# Side-chain swaps in a minibinder against a DUF4160 protein

The starting design is a 92-residue minibinder that rests its second and third helices against a DUF4160 domain-containing protein from Bacteroidales. Every structure and binding outcome here comes from computation, not measurement.

Target sequence: MPEICRFFGIVIVMFADDHNPPHFHVKYGNHRALVGINSEVIRGQLPLRVVKLVSQWLDLHRDELMENWERLQRGEELMGIEPLK

Starting binder: DNKSNMSKEEARVFVLEHIAIGREMLSEFVSLYDKGKLSDDEANRRADAFMDVVQYASSYVAYPEVKKILFDAAEEIGDGFLDIIEDLLANG

Folding the sequences together gives this model.
Amino acid sequence: MPEICRFFGIVIVMFADDHNPPHFHVKYGNHRALVGINSEVIRGQLPLRVVKLVSQWLDLHRDELMENWERLQRGEELMGIEPLK
Amino acid sequence: DNKSNMSKEEARVFVLEHIAIGREMLSEFVSLYDKGKLSDDEANRRADAFMDVVQYASSYVAYPEVKKILFDAAEEIGDGFLDIIEDLLANG
């Protein structure tokens, strides 16, 4: 799986997906969710505490996430993104 | 990988053993925090390691009710990690 970041037990993954606006996947324990990079709409279930952490990280790294999304569409390797500190 | 041959009772014991490991990991995490010896990087590594233990244990368990025991405990222990992580981020 193309993991691009992990922090505090939260795993961020991006898949090639041509049917939706730019997004990434979040895994936390047995929780799974899809998060829109620009919309910030969450599809799935995450504990609210995890949503807060992911939102903080997204705000810091939105441009890098968009670049990785574009790299995916071009079939290029993804760049790792720095964890939340 | 579905090569686990554990019976339901064996799986339950296996899960309880890994829950105990997770509780000890949390106990040490709290101890380090209380002593002022827990950096952001160390907190990240230890929280990730705990989740790795949970995922490892879950991969050997085929029984839904045994998986539930594991993930219910993991959520409780994980909340303990998050309590400290939230304090660290607020003070950083």

On helix 2, binder N44, A47, D48 and M51 gather around the target loop containing F8 and G9, while binder D52 pairs with target R6. On helix 3, binder D79, D83 and E86 form salt bridges with target R49, and binder I85 and L89 lean on target F8. Each step swaps binder residues in the baseline, the best design so far.

1. A43L and E75K change residues that only graze target F8 and H31, respectively. Their predicted effect on binding is strongly negative. The variant cannot be placed reliably on the target, so the added bulk and the charge reversal cannot be judged separately. The starting design remains the baseline.

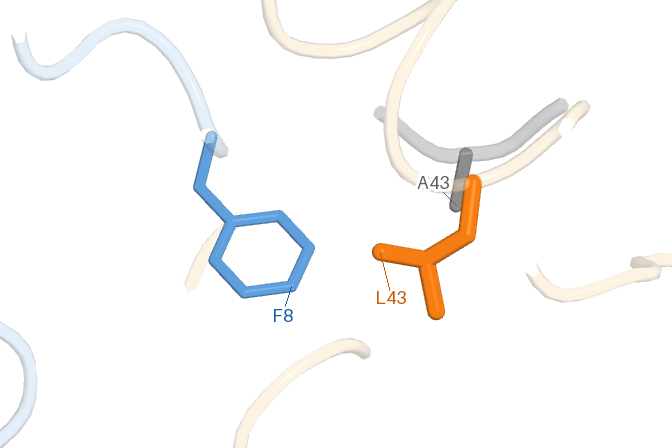
Binder swap A43L beside target F8, with the old side chain gray, the new one orange and the target blue. Only one of the repeated predictions is pictured each time, with dashes for its possible hydrogen bonds; the description keeps to bonds found in a majority of the models.

2. F71Y adds a hydroxyl to a ring lying against target N30, and E86L replaces an acid paired with target R49. The mutant is expected to bind far less avidly than the baseline and is dropped. No trustworthy pose emerges. Leucine cannot form the salt bridge, which is one plausible cost.

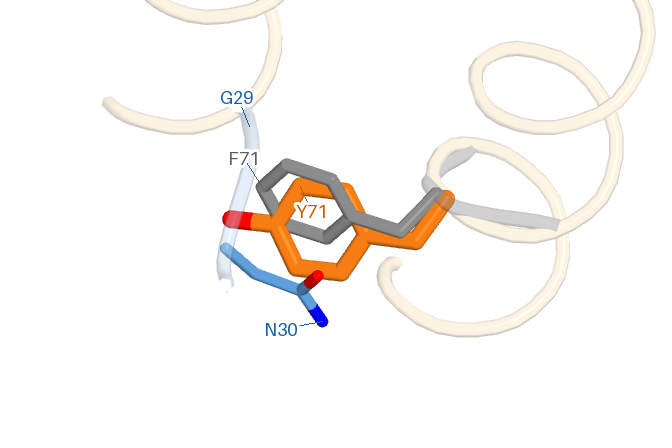
F71Y laid onto the baseline pose, near target G29 and N30.

3. N44V replaces an amide that touches target F7 and F8 and hydrogen-bonds to the F8 backbone; M51K replaces a methionine against target G9 and Y28. Compared with the baseline, the pair produces much looser predicted binding and is discarded. The binder's placement is uncertain. Losing the amide or putting a charge at a packing position could each be responsible.

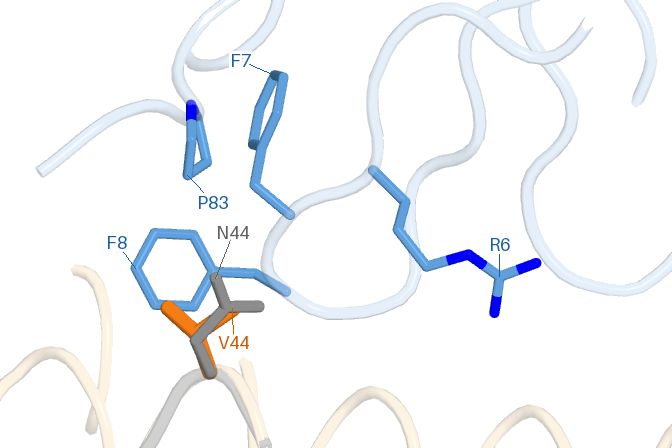
N44V laid onto the baseline pose, near target R6, F7, F8 and P83.

4. D48N turns an acid that hydrogen-bonds to the target G9 backbone into an amide. Predicted engagement of the target intensifies greatly, and this variant becomes the baseline. Binder N48 bonds to the backbones of target F8 and G9 and touches target R6 and F7. Unlike charged aspartate, asparagine can donate hydrogen bonds as well as accept them, which likely suits this stretch of backbone.

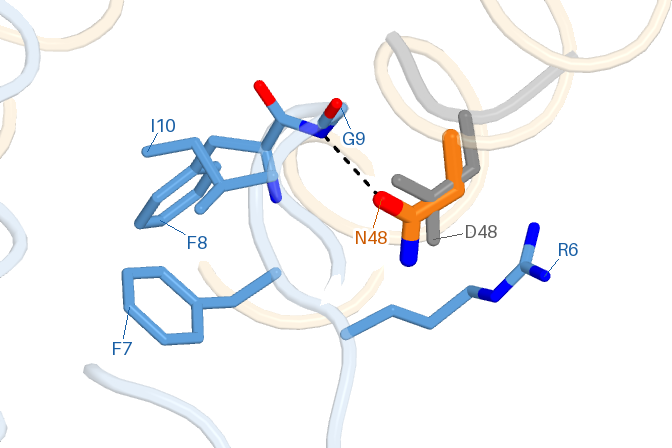
D48N beside target R6, F7, F8, G9 and I10.

5. E75D shortens an acid that, in this baseline, hydrogen-bonds to target H31; G92Q changes the last residue, which has no steady contact. Carrying both, the modelled complex appears more stable than the baseline, and both are kept. Binder D75 retains the bond and also presses against target H31, while binder Q92 brushes target K85. A snugger fit at the histidine may help, but neither swap is tested alone.

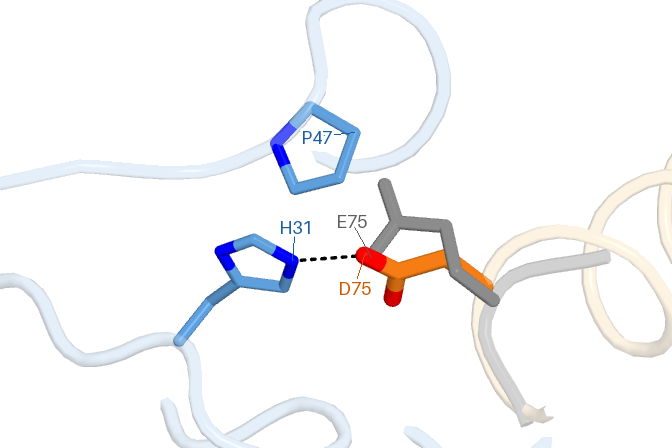
E75D with target H31 and P47.

6. L82M puts a flexible methionine where leucine rests against target R49. The variant is predicted to bind about equally well, so leucine stays. Binder M82 reaches target I10, Y28 and L53 as well as R49, while a backbone hydrogen bond between binder D79 and target R49 disappears. The gains and the loss may cancel.

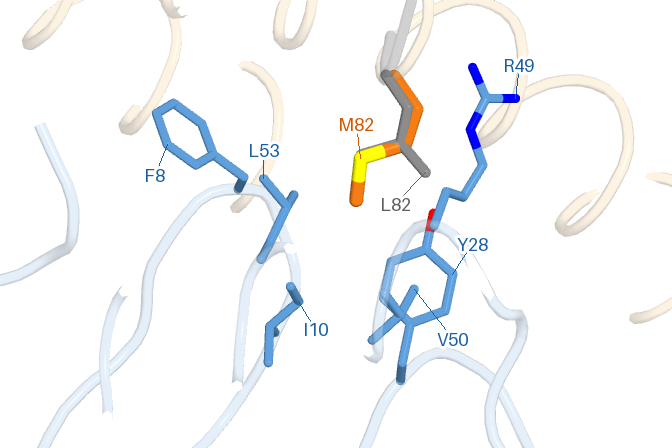
L82M among target I10, Y28, R49 and L53.

7. N44F replaces the amide bonded to the target F8 backbone, and D52N neutralizes the partner of target R6. The computed effect on binding is severely negative, and neither is kept. There is no dependable pose to inspect, although phenylalanine cannot supply the side-chain hydrogen bond and asparagine cannot supply the salt bridge.

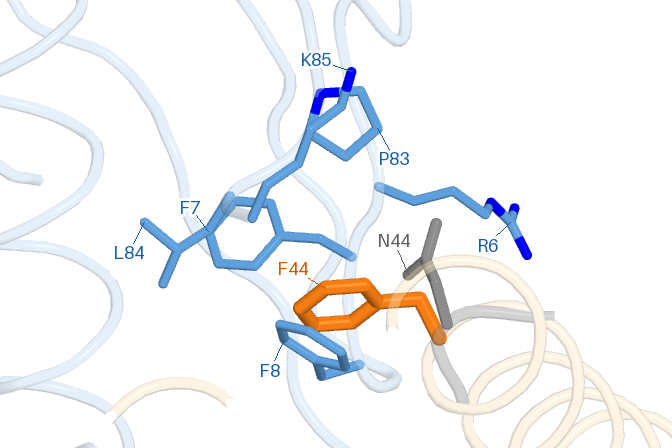
N44F laid onto the baseline pose, near target F7, F8, P83 and K85.

8. F71Q removes the ring lying on target G29 and N30, and E86D shortens an acid paired with target R49. The mutant is expected to bind much less avidly, so the baseline stands. Binder Q71 still touches target N30, binder D86 keeps the salt bridge, and new hydrogen bonds link binder S58 to target N30 and binder L82 to target R49. These contacts do not readily explain so large a drop, though losing the ring may contribute.

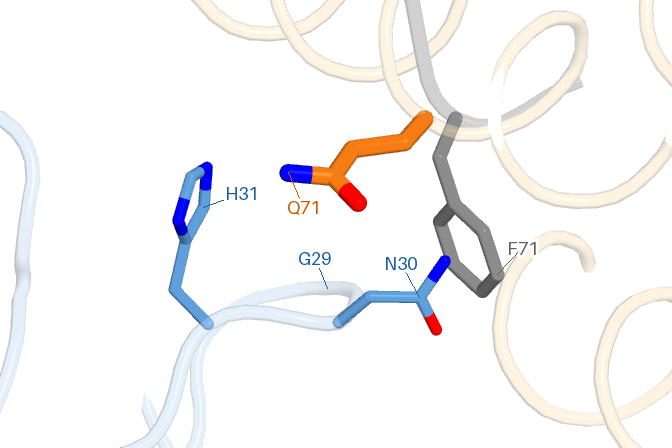
F71Q beside target G29, N30 and H31.

9. M51Y enlarges a residue nestled against target G9, Y28 and G29, and D75S removes the acid bonded to target H31. Relative to the baseline, they produce far looser modelled binding and are set aside. Binder Y51 keeps those neighbours and adds a hydrogen bond to target Y28, but binder S75 has no lasting contact, and binder D79 loses its backbone bond with target R49. Either the bulky ring or the lost contacts could be the cause.

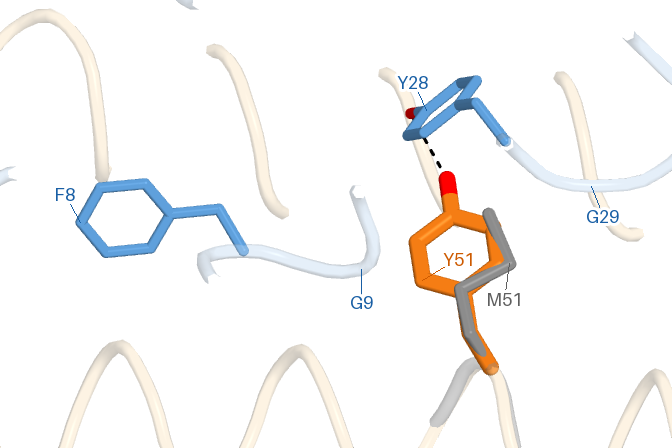
M51Y with target F8, G9, Y28 and G29.

10. M51I alone replaces the same methionine against target G9, Y28 and G29. Predicted engagement wanes sharply, and methionine stays. Binder I51 still meets target G9 and Y28, but neither it nor binder F71 reaches target G29. Hydrophobicity alone seems insufficient: the site probably suits a long, unbranched, uncharged side chain.

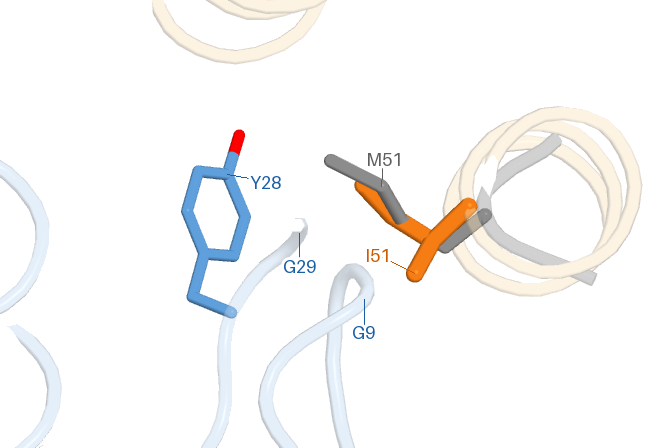
M51I with target G9, Y28 and G29.

11. F71Y, now by itself, modifies the ring on target G29 and N30. Carrying it, the modelled complex appears as stable as the baseline, which is retained. Tyrosine makes the same contacts, so the hydroxyl seems tolerated. This points to E86L as the likelier cause in step 2, although the baseline differs.

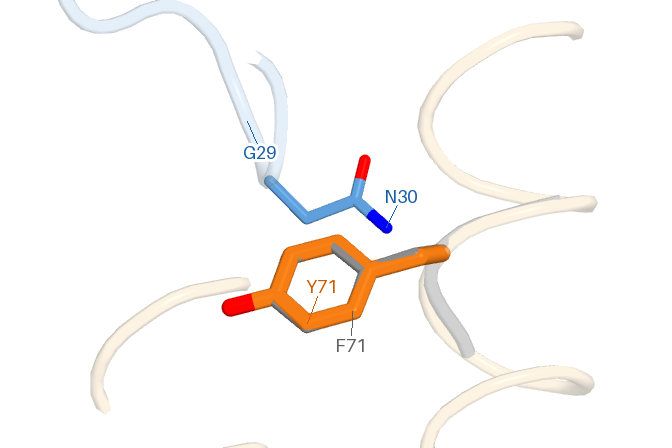
F71Y beside target G29 and N30.

12. N48I replaces the amide that touches target R6 and bonds to the target F8 and G9 backbones. The variant is predicted to bind far worse and is dropped. Isoleucine keeps the arginine contact but loses the hydrogen bonds, supporting the idea that this position works by bonding to backbone.

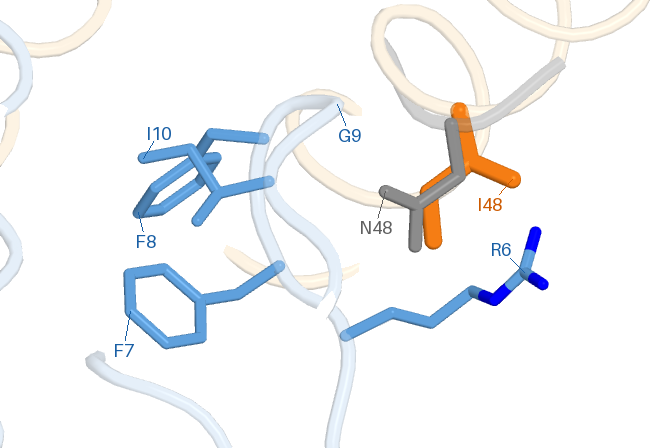
N48I beside target R6, F7, F8, G9 and I10.

13. G78D places an acid where glycine only skims target Y28. The predicted effect on binding is strongly negative, so glycine stays. Binder D78 touches and hydrogen-bonds to that tyrosine, but binder F71 leaves target G29, binder D75 loses its bond to target H31, and binder D79 loses its backbone bond with target R49. The added side chain may wedge helix 3 away from its partners.

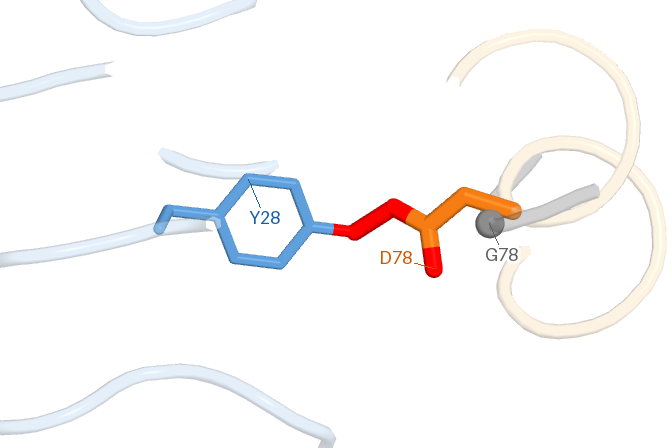
G78D next to target Y28.

14. N48E puts a longer acid in place of the amide bonded to target F8 and G9; Q55Y replaces a glutamine bonded to the target G29 backbone. The mutant is expected to bind far less avidly and is discarded. Both positions keep their bonds. Binder E48 adds a salt bridge to target R6 and a bond to the target F7 backbone, and binder Y55 leans on target G29. However, binder N44 slips off target F7, binder M51 leaves target G29, and binder D79 loses its backbone bond with target R49. The larger residues may disturb the surrounding fit.

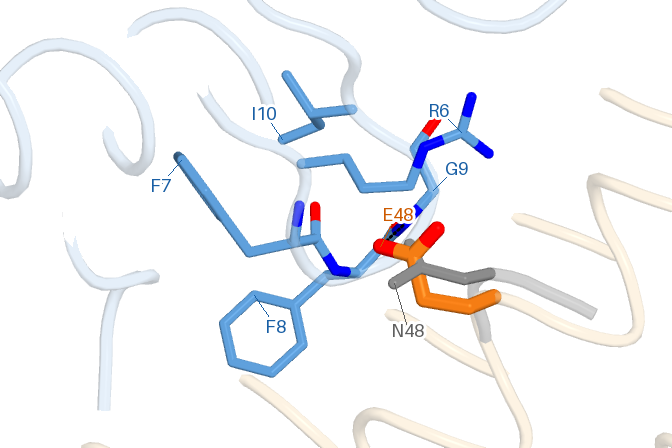
N48E beside target R6, F7, F8, G9 and I10.

15. N44D puts a charge on the residue against target F7 and F8, and F71Y again alters the ring on target G29 and N30. Compared with the baseline, they produce looser predicted binding and are not kept. Binder D44 holds its packing and backbone bond with target F8 but loses target F7; binder Y71 keeps the ring's contacts. Since F71Y alone is neutral, N44D is the likely cause.

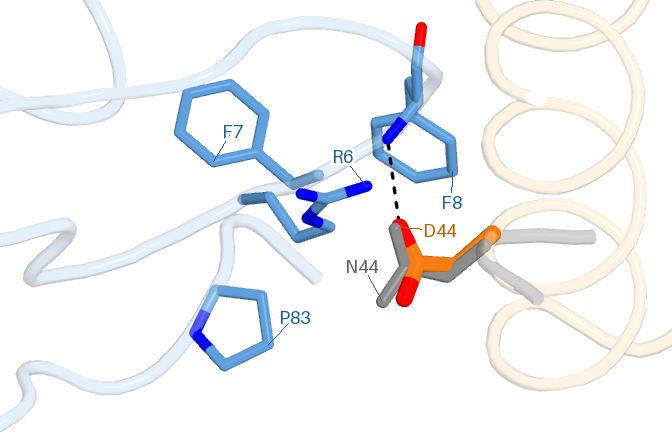
N44D near target R6, F7, F8 and P83.

16. D40I replaces an acid that just reaches target F8, and Q55W replaces the glutamine bonded to the target G29 backbone. Predicted engagement intensifies, and both swaps enter the baseline. Binder I40 rests on target F8 and K85, while binder W55 keeps the bond and spreads over target V11, K27 and Y28. The added nonpolar contact probably outweighs the loss of the backbone bond between binder D79 and target R49, though each swap's share is unknown.

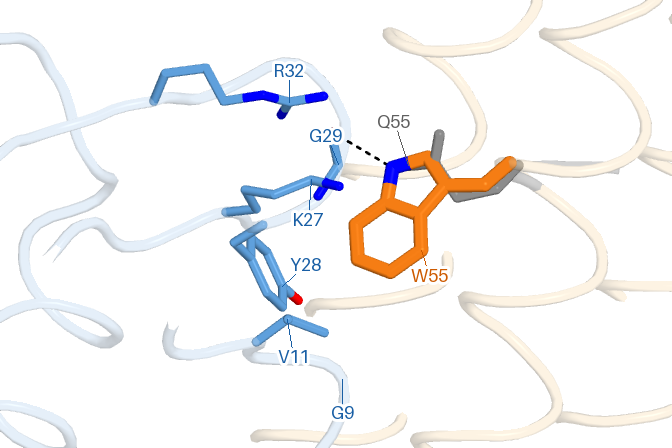
Q55W among target V11, K27, Y28 and G29.

17. D79E lengthens an acid paired with target R49, and L82E replaces the leucine resting on that arginine. Carrying both, the modelled complex appears far less stable than the baseline, which stands. No reliable pose is found. Methionine at position 82 reaches largely nonpolar target residues, so a charge there may be costly, but the two swaps are not separated.

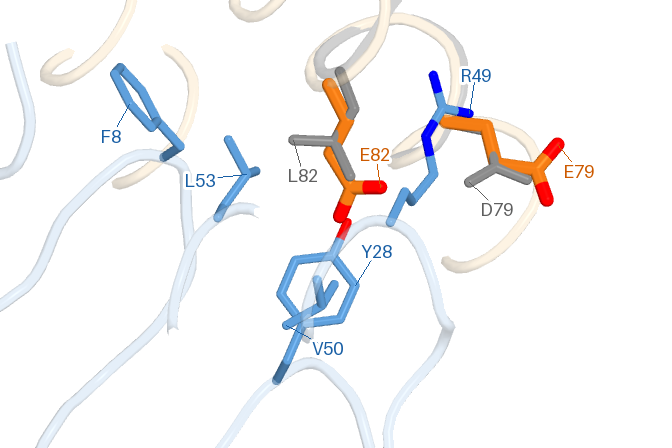
L82E and D79E laid onto the baseline pose, near target Y28, R49, V50 and L53.

The best design overall comes from step 16 and carries D40I, D48N, Q55W, E75D and G92Q. It is predicted to bind far better than the start, with a confidently modelled interface.

Final binder: DNKSNMSKEEARVFVLEHIAIGREMLSEFVSLYDKGKLSIDEANRRANAFMDVVWYASSYVAYPEVKKILFDAADEIGDGFLDIIEDLLANQ

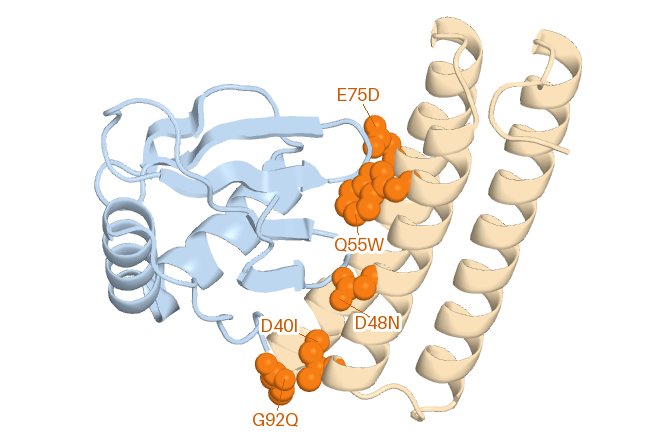
The final complex, with the target pale blue, the binder pale orange and side chains that differ from the start as orange spheres.

At the target's F8 and G9 loop, the predictions favor asparagines at binder positions 44 and 48 that bond to backbone. Nonpolar binder residues I40, A47, I85 and L89 surround target F8, and binder D52 pairs with target R6. Along target K27 to H31, the favored binder has methionine at 51, tryptophan at 55, phenylalanine or tyrosine at 71, aspartate at 75 and glycine at 78. Target R49 is met by binder acids at 79, 83 and 86, with leucine or methionine at 82.

The predictions disfavor isoleucine at binder position 48 or 51 and aspartate at 48 or 78. Paired swaps also suggest, less certainly, avoiding replacement of binder N44 or E86 and avoiding a charge at 51 or 82. Throughout, extra contacts at one residue need weighing against those its neighbours lose.